Tuning an antibody against a BNR/Asp-box repeat protein

The target is a BNR/Asp-box repeat protein from Bacteroidales: MPQLVTCGSEFLRINAQKNSIEYSSNGGRTWHNRFCMSSVGTFRDLLVMGADLFAATSKGLYWSRNGGATWVTRYNNSAVGEFQTLATDGAVLLAGTSKGLFASRNQGMTWERRR

The starting antibody Fv, numbered sequentially along each chain: VH: EVQLVQSGPELKKPGASVKVSCKASGYTFTHSYINWVRQAPGQGLEWMGWIRVANGEPTYADDFKGRFVFSLDTSVSTAYLQISSLKAEDTAVYYCERSSPKSNWGQGTLVTVSS VL: DIQVTQSPSSLSASVGDRVTITCITSTDIEFALNWYQQKPGKVPKLLISGADNLQPGVPSRFSGSGSGTDFTLTISSLQPEDVATYYCLQLYSDYDTFGQGTKVEIK

Modelled complex:
């Protein structure tokens, strides 16, 4: 399921066919490429947590602080498994992974298991 | 329209302190990282660090740990740079910059330190 | 800290020339490199994000390339309005680093 998120004054989405992040600044009427890069692997989920934008990918968790214009590896240690889904309550970043549910309190830098 | 409006130029003597303000508008201030960048006369850009507005957590480049302090007043959407124990070598233009897809810059604040 | 070595420090070229500017990082930063233009008396302006993503409104004669440790900004046909100082910025770690800058002038 493609993720549609609000990031600042824009909507962002995963275009699964191109494996890209697209943005719209006009309420979804038109979409433009923001980021397309096979080196991050396959985009699976997108999450906005204030100033931080996270992507679950087949190669780990990626992070952007500039609205998806630049992405860097935030976490790719196999200890938590493959990132699949992301959620937040505003303070905690939750990830559904192949090894279970994990939480981060420091913007994805370290993770602990949740039941 | 996103705007970062900085306080006016400062003329100071060595040993004094200065506080540069950066007032933000046109976006949700707490959903941003504010960077501080120094440019001495005729010189290149130096990244001084950032502050994560959501939690007030600053990060300083090594050369700016000590006399340089980043702070916030979220009630007026303003970031601050305070420089204590001013030295002649602190003479520079100081920019605030919001991390965003377009990279929003303040107009710069000239701080001149002269005996 | 990640070191960034930008070269050349300055160059002078004729209108229509191809100009290349390079940044080399001390460690692999994937694609986390931006290019900025600063015209005389102006604030810096983002040209290219994520190594090769041209910002809206930036002329197509500007392009970026590279990944890992070696990055290039190219101006395919230099124009008079391109007189500026150009900076790369690595933003891979929690500590950003600007290159030293490249001053571009017209002969």
């Amino acid at each position: 399921m493609p993720q549609l998120v609000t990031c600042g004054s824009e909507f962002l989405r995963i275009n699964a066919q191109k494996n890209s992040i697209e943005y719209s600044s006009n309420g979804g009427r038109t979409w433009h490429n923001r980021f397309c890069m096979s080196s991050v692997g396959t985009f699976r989920d997108l999450l906005v947590m204030g100033a931080d934008l996270f992507a679950a990918t087949s190669k780990g968790l990626y992070w952007s602080r500039n609205g998806g214009a630049t992405w860097v590896t935030r976490y790719n240690n196999s200890a938590v498994g493959e990132f699949q889904t992301l959620a937040t309550d505003g303070a905690v970043l939750l990830a559904g992974t192949s090894k279970g549910l994990f939480a981060s309190r420091n913007q994805g830098m370290t993770w602990e298991r949740r039941r | 329209e996103v705007q970062l409006v900085q306080s006016g130029p400062e003329l100071k003597k060595p040993g004094a302190s200065v506080k540069v303000s950066c007032k933000a508008s046109g976006y949700t201030f707490t959903h941003s990282y504010i960077n501080w960048v120094r440019q001495a006369p005729g010189q290149g850009l130096e990244w001084m660090g950032w502050i994560r507005v959501a939690n007030g957590e600053p990060t300083y480049a090594d050369d700016f740990k000590g006399r340089f302090v980043f702070s916030l007043d979220t009630s007026v959407s303003t970031a601050y740079l305070q420089i204590s124990s001013l030295k002649a070598e602190d003479t520079a233009v100081y920019y605030c910059e919001r991390s965003s897809p377009k990279s929003n810059w303040g107009q710069g604040t000239l701080v001149t330190v002269s005996s | 800290d990640i070191q960034v070595t930008q070269s050349p420090s300055s160059l002078s070229a004729s209108v229509g020339d191809r100009v290349t500017i390079t940044c080399i990082t001390s460690t692999d930063i994937e694609f986390a490199l931006n290019w900025y233009q600063q015209k005389p008396g102006k604030v810096p302006k983002l040209l290219i994000s994520g190594a090769d993503n041209l910002q809206p409104g930036v002329p197509s004669r500007f392009s970026g390339s590279g990944s890992g440790t070696d990055f290039t900004l190219t101006i395919s046909s230099l124009q008079p309005e391109d007189v500026a100082t150009y900076y790369c910025l690595q933003l891979y770690s929690d500590y950003d680093t600007f290159g030293q800058g490249t001053k571009v002038e017209i002969k």

All structures and changes in binding here come from computation, not measurement.

What does light-chain S49R/D94S do to the starting design, our first parent?

Prediction: The variant ranks worse, so the parent stays. Light-chain S49, a framework residue, rests against target A69. Arginine adds hydrogen bonds to the backbone of target N33 and R34, but brings its positive charge close to that of R34. Meanwhile, light-chain D94S gives up faint contact with target W63 and R74. Repulsion may outweigh the new bonds, though either substitution could be responsible.

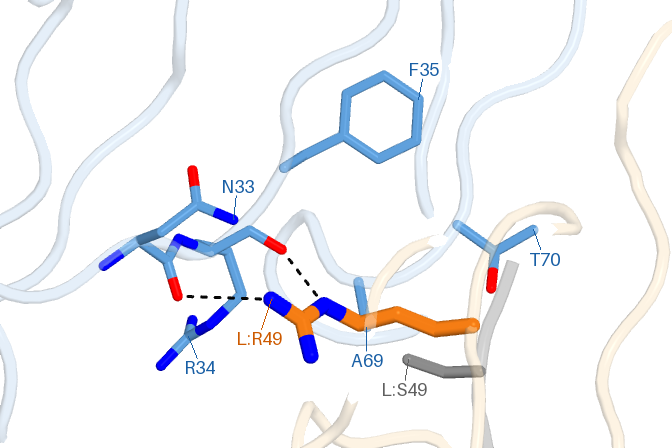
Light-chain S49R near target N33, R34 and A69, with the old side chain gray, the new one orange and target residues blue. Throughout, dashed lines are the polar contacts of just the one model drawn; the discussion ignores those that don't recur across predictions.

How does heavy-chain S99T, in CDR-H3, compare?

Prediction: The modelled interaction gets much weaker. Serine hydrogen-bonds to target R65, whereas threonine lies against target R65 and N66 without that bond. Light-chain contacts with target A69 and T70 also disappear. Threonine still has a hydroxyl, so its extra methyl may keep that group from lining up.

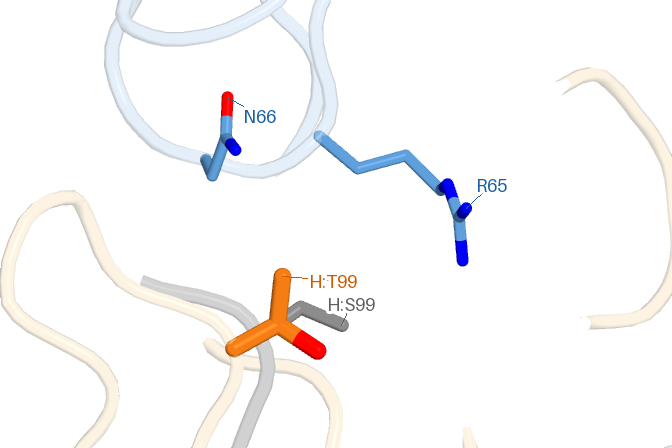
Heavy-chain S99T with target R65 and N66.

What about light-chain Y92F, in CDR-L3?

Prediction: The substitution is predicted to be neutral and is not kept. Both rings sit against target V72, suggesting that this hydrophobic contact has no need of the tyrosine hydroxyl.

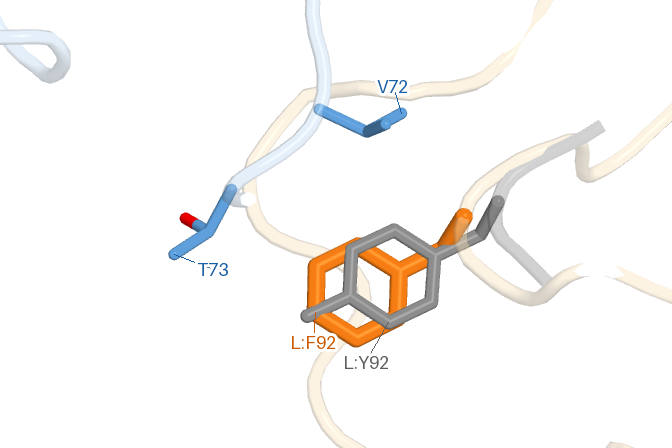
Light-chain Y92F beside target V72 and T73.

What happens when heavy-chain S99G is paired with light-chain D94N?

Prediction: This variant ranks far worse. Its placement on the target is too uncertain for new contacts to be read. Glycine removes the serine side chain that met target R65 and may loosen CDR-H3, while asparagine removes a negative charge near target R74. The effects cannot be separated, although both variants that replace heavy-chain S99 fare poorly.

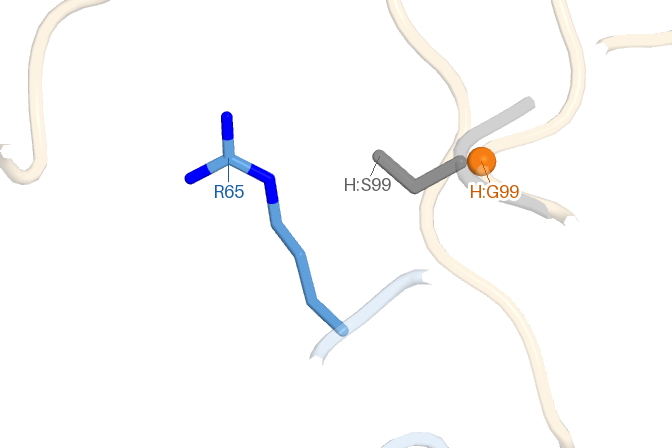
Heavy-chain S99G with target R65.

How does light-chain N53K/D94E fare?

Prediction: The modelled interaction is about as strong as before, and the parent stays. In CDR-L3, the longer glutamate turns a glancing contact with target R74 into a salt bridge. In CDR-L2, lysine skims target F35 and M37 where asparagine skimmed R34 and F35. Contacts with target A69 and T70 are lost elsewhere, perhaps offsetting the bridge.

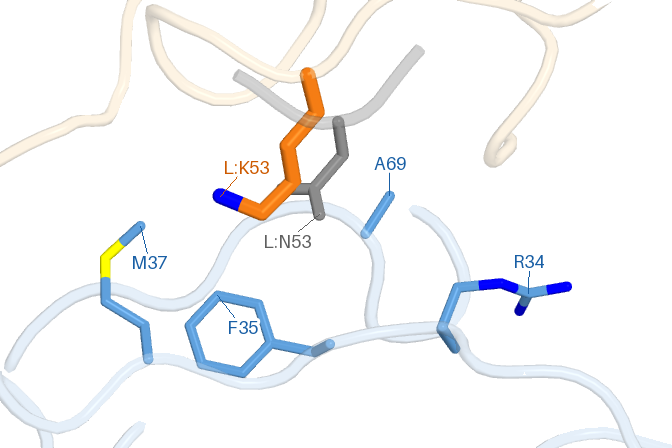
Light-chain N53K near target R34, F35 and M37.

What is the effect of heavy-chain H31S/S32L, in CDR-H1?

Prediction: The pair is predicted to be strongly deleterious. Histidine leans on target G50, but the smaller serine only grazes target G8. Leucine reaches toward target A51, R65, N66 and G67 without settling against any of them. Heavy-chain Y33 and S99 also lose packing against target D52 and R65, respectively, so the pair may disturb its neighbours' fit.

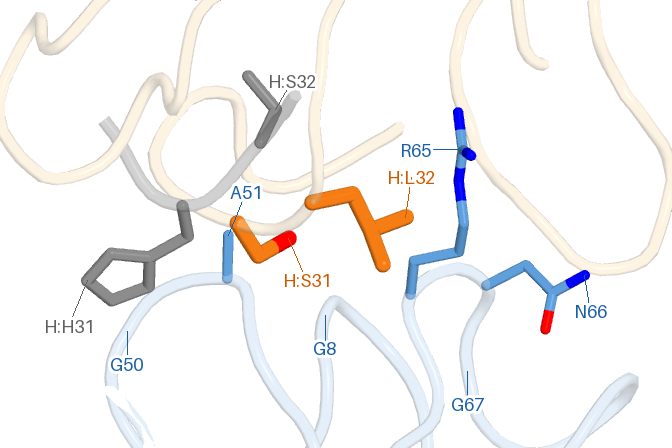
Heavy-chain H31S/S32L with target G8, G50, A51 and R65.

What comes of combining heavy-chain Y33H with light-chain L91I/Y92F?

Prediction: The variant ranks better and becomes the parent. Histidine keeps the tyrosine's hydrogen bond to target D52 and its packing against target A51 and R65, and adds a bond to the A51 backbone. A compact ring with two nitrogens plausibly suits these two polar partners. Nearby, heavy-chain H31 shifts from target G50 to G8, bonding to its backbone.

Light-chain I91 keeps leucine's contact with target T70 but leaves R65, and light-chain F92 still meets target V72. Y92F alone is predicted to be neutral, which points toward the other two substitutions without singling out either.

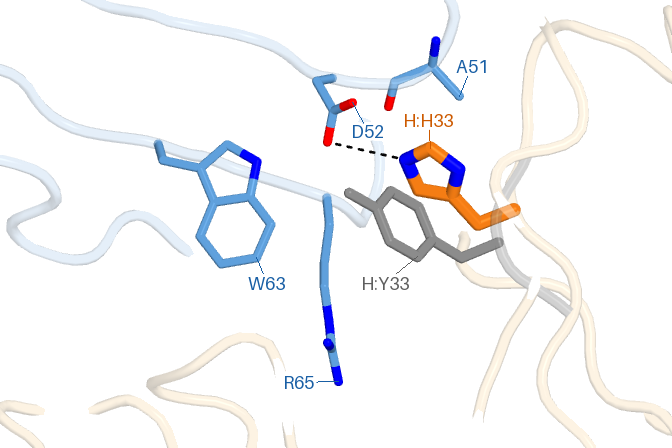
Heavy-chain Y33H among target A51, D52, W63 and R65.

What does light-chain N53K do by itself on this parent?

Prediction: The modelled interaction gets stronger, and the lysine is carried forward. Asparagine has no lasting target contact here, and lysine only brushes target M37. Elsewhere, heavy-chain A54 comes to rest on target G50. These small changes do not really explain the gain. The earlier neutral result involves both a different parent and light-chain D94E, so context may matter.

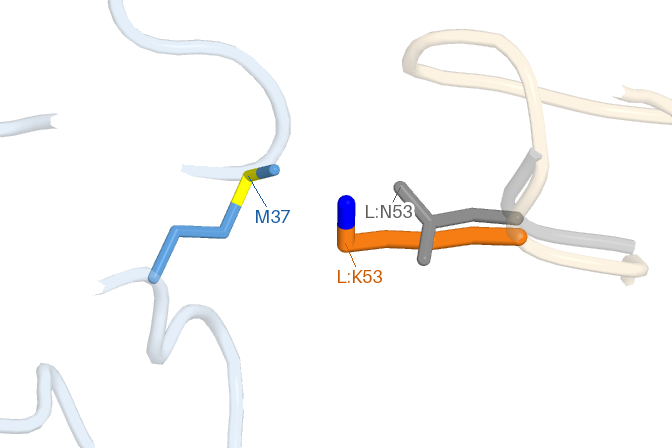
Light-chain N53K with target M37.

Where does heavy-chain H33Y/R52S land?

Prediction: It ranks worse than the parent. Heavy-chain R52, in CDR-H2, forms a salt bridge with target D52 and lies against target Q107. Serine does neither, making only faint contact with target A51. The restored tyrosine bonds to target D52 but not to the A51 backbone. Both substitutions remove polar interactions, and both could contribute.

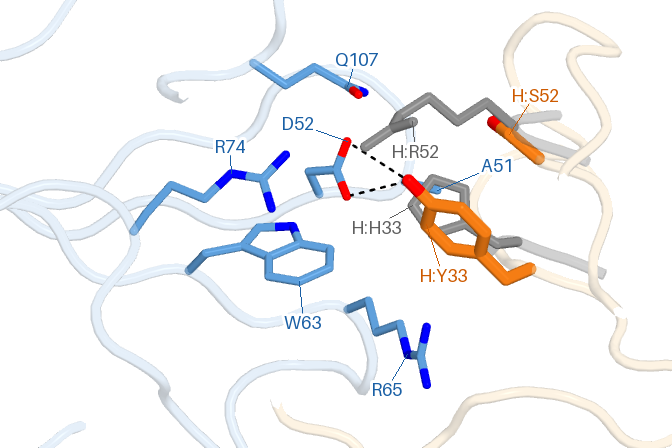
Heavy-chain H33Y/R52S with target A51, D52, R65 and Q107.

What follows from the charge reversal of heavy-chain E57R?

Prediction: The ranking is essentially unchanged, and the parent stays. Glutamate at this CDR-H2 position just reaches target Q107, and arginine makes similarly marginal contact with target R105 and Q107. The position is probably too peripheral for its charge to matter much.

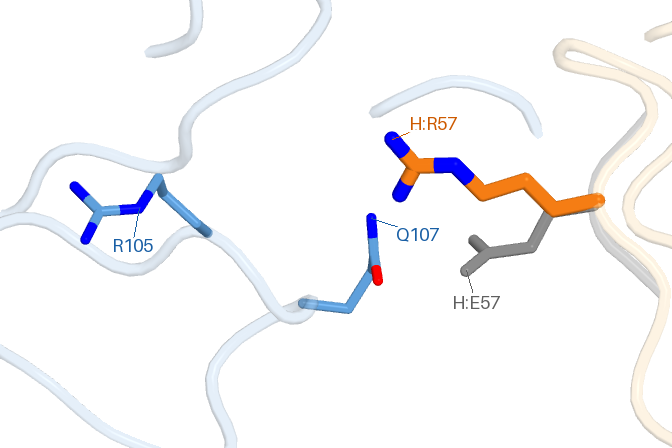
Heavy-chain E57R near target R105 and Q107.

How about light-chain E30Y, in CDR-L1?

Prediction: A large loss in binding is predicted. In the parent, glutamate nestles against target T73 and hydrogen-bonds to both its side chain and its backbone. The variant has no reliable binding geometry, so the tyrosine's contacts are unknown. A likely explanation is that a bulky phenol cannot reproduce the carboxylate's hydrogen bonds.

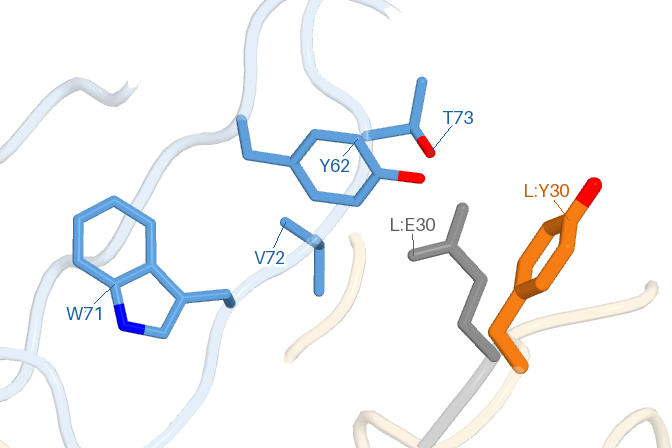
Light-chain E30Y, overlaid on the parent's pose, with target W71, V72 and T73.

What does heavy-chain R52Y do?

Prediction: The modelled interaction gets weaker. Tyrosine finds no stable partner, so the salt bridge to target D52 and the contact with target Q107 vanish. Heavy-chain H33 also loses its bond to the target A51 backbone. This single substitution suggests that arginine is worth having despite its closeness to the positively charged target R74.

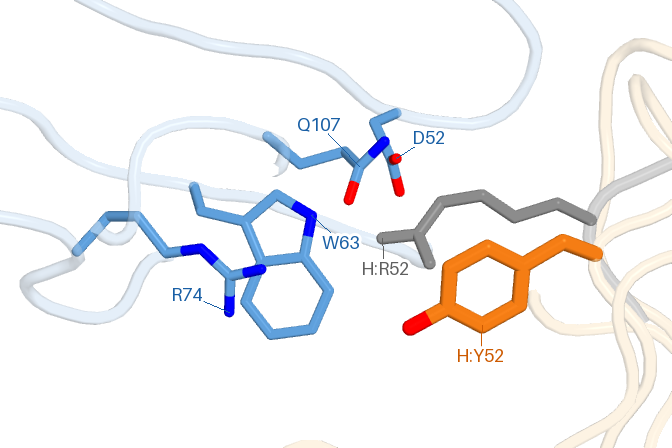
Heavy-chain R52Y with target D52, R74 and Q107.

And how does heavy-chain R52K/S100D compare?

Prediction: The pair is predicted to be deleterious. Lysine preserves the salt bridge to target D52, hydrogen-bonds to target Q107 and remains near target R74. In CDR-H3, aspartate only grazes target N66, as serine does. However, heavy-chain H33 loses its bond to the target A51 backbone and its packing against target R65. Arginine's shape may help organize this patch, but the added aspartate could also be at fault.

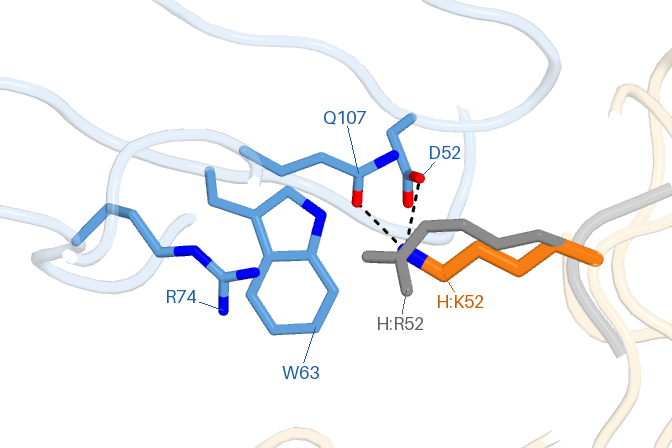
Heavy-chain R52K near target D52, R74 and Q107.

What happens with light-chain I91E?

Prediction: The variant ranks about level with the parent, so isoleucine stays. Glutamate trades contact with target T70 for packing against target R65, to which it bonds through its own backbone, with no salt bridge. Heavy-chain H33 again loses its bond to target A51 and its contact with R65, so gains and losses may cancel.

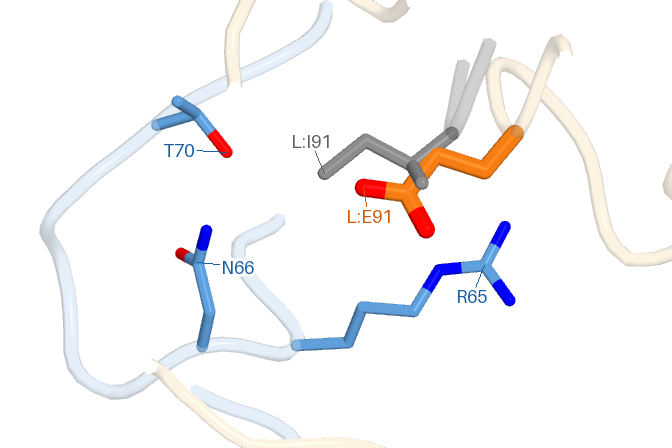
Light-chain I91E with target R65, N66 and T70.

What is the result of light-chain F31H/D96M?

Prediction: The pair is predicted to be beneficial and is kept. In CDR-L1, histidine lies against target M37 just as phenylalanine does. In CDR-L3, methionine replaces aspartate's salt bridge to target R65 with packing, and the backbone of light-chain I91 gains a hydrogen bond to that arginine. A flexible nonpolar side chain may suit the arginine's hydrocarbon stem while backbone groups satisfy its charged tip. Neither substitution is tested alone, so the credit belongs to the pair.

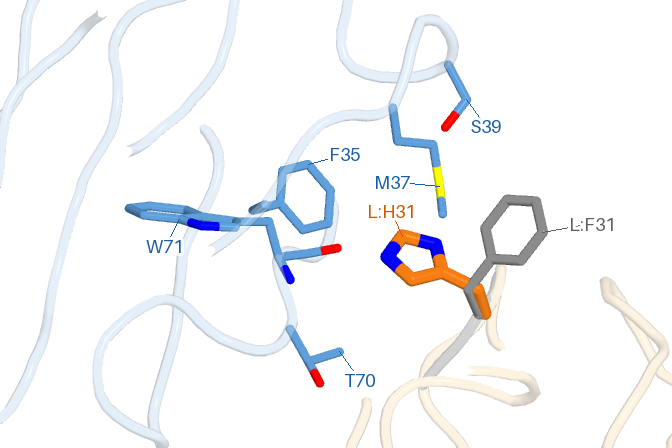
Light-chain F31H near target F35, M37 and S39.

This variant is the best overall and ranks far better than the start in predicted binding. It carries heavy-chain Y33H and light-chain F31H/N53K/L91I/Y92F/D96M: VH: EVQLVQSGPELKKPGASVKVSCKASGYTFTHSHINWVRQAPGQGLEWMGWIRVANGEPTYADDFKGRFVFSLDTSVSTAYLQISSLKAEDTAVYYCERSSPKSNWGQGTLVTVSS VL: DIQVTQSPSSLSASVGDRVTITCITSTDIEHALNWYQQKPGKVPKLLISGADKLQPGVPSRFSGSGSGTDFTLTISSLQPEDVATYYCLQIFSDYMTFGQGTKVEIK

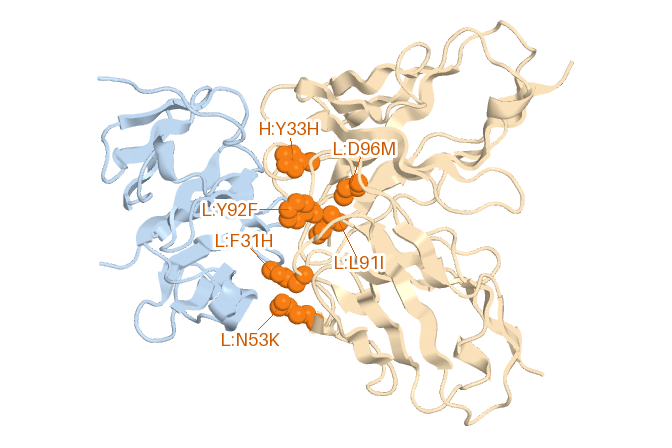
The final complex, with the target pale blue, the binder pale orange and side chains that differ from the start as orange spheres.

The predictions favor a binder built around target D52 and R65. Target D52 pairs with an arginine at heavy-chain 52 and a hydrogen-bonding ring at heavy-chain 33, histidine in the best design. Target R65 is surrounded by heavy-chain H33 and W50 and light-chain M96, with hydrogen bonds from the backbone of light-chain I91 and S93, and it appears not to need a salt bridge.

Around that centre, the favored design has glutamate at light-chain 30 for target T73, a ring at light-chain 31 for target M37, an aromatic residue at light-chain 92 for target V72, and lysine at light-chain 53, for unclear reasons. Heavy-chain H31 holds target G8, heavy-chain P101 rests on the target loop around G67, and light-chain D94 pairs with target R74.

The predictions argue against swapping heavy-chain R52 or light-chain E30 for tyrosine, and against replacing heavy-chain S99, even with threonine. Heavy-chain H31S/S32L and light-chain S49R/D94S, which sets an arginine beside target R34, are disfavored as pairs. Throughout, a new hydrogen bond or salt bridge is no guarantee of stronger predicted binding, so each is best weighed against what its neighbours lose.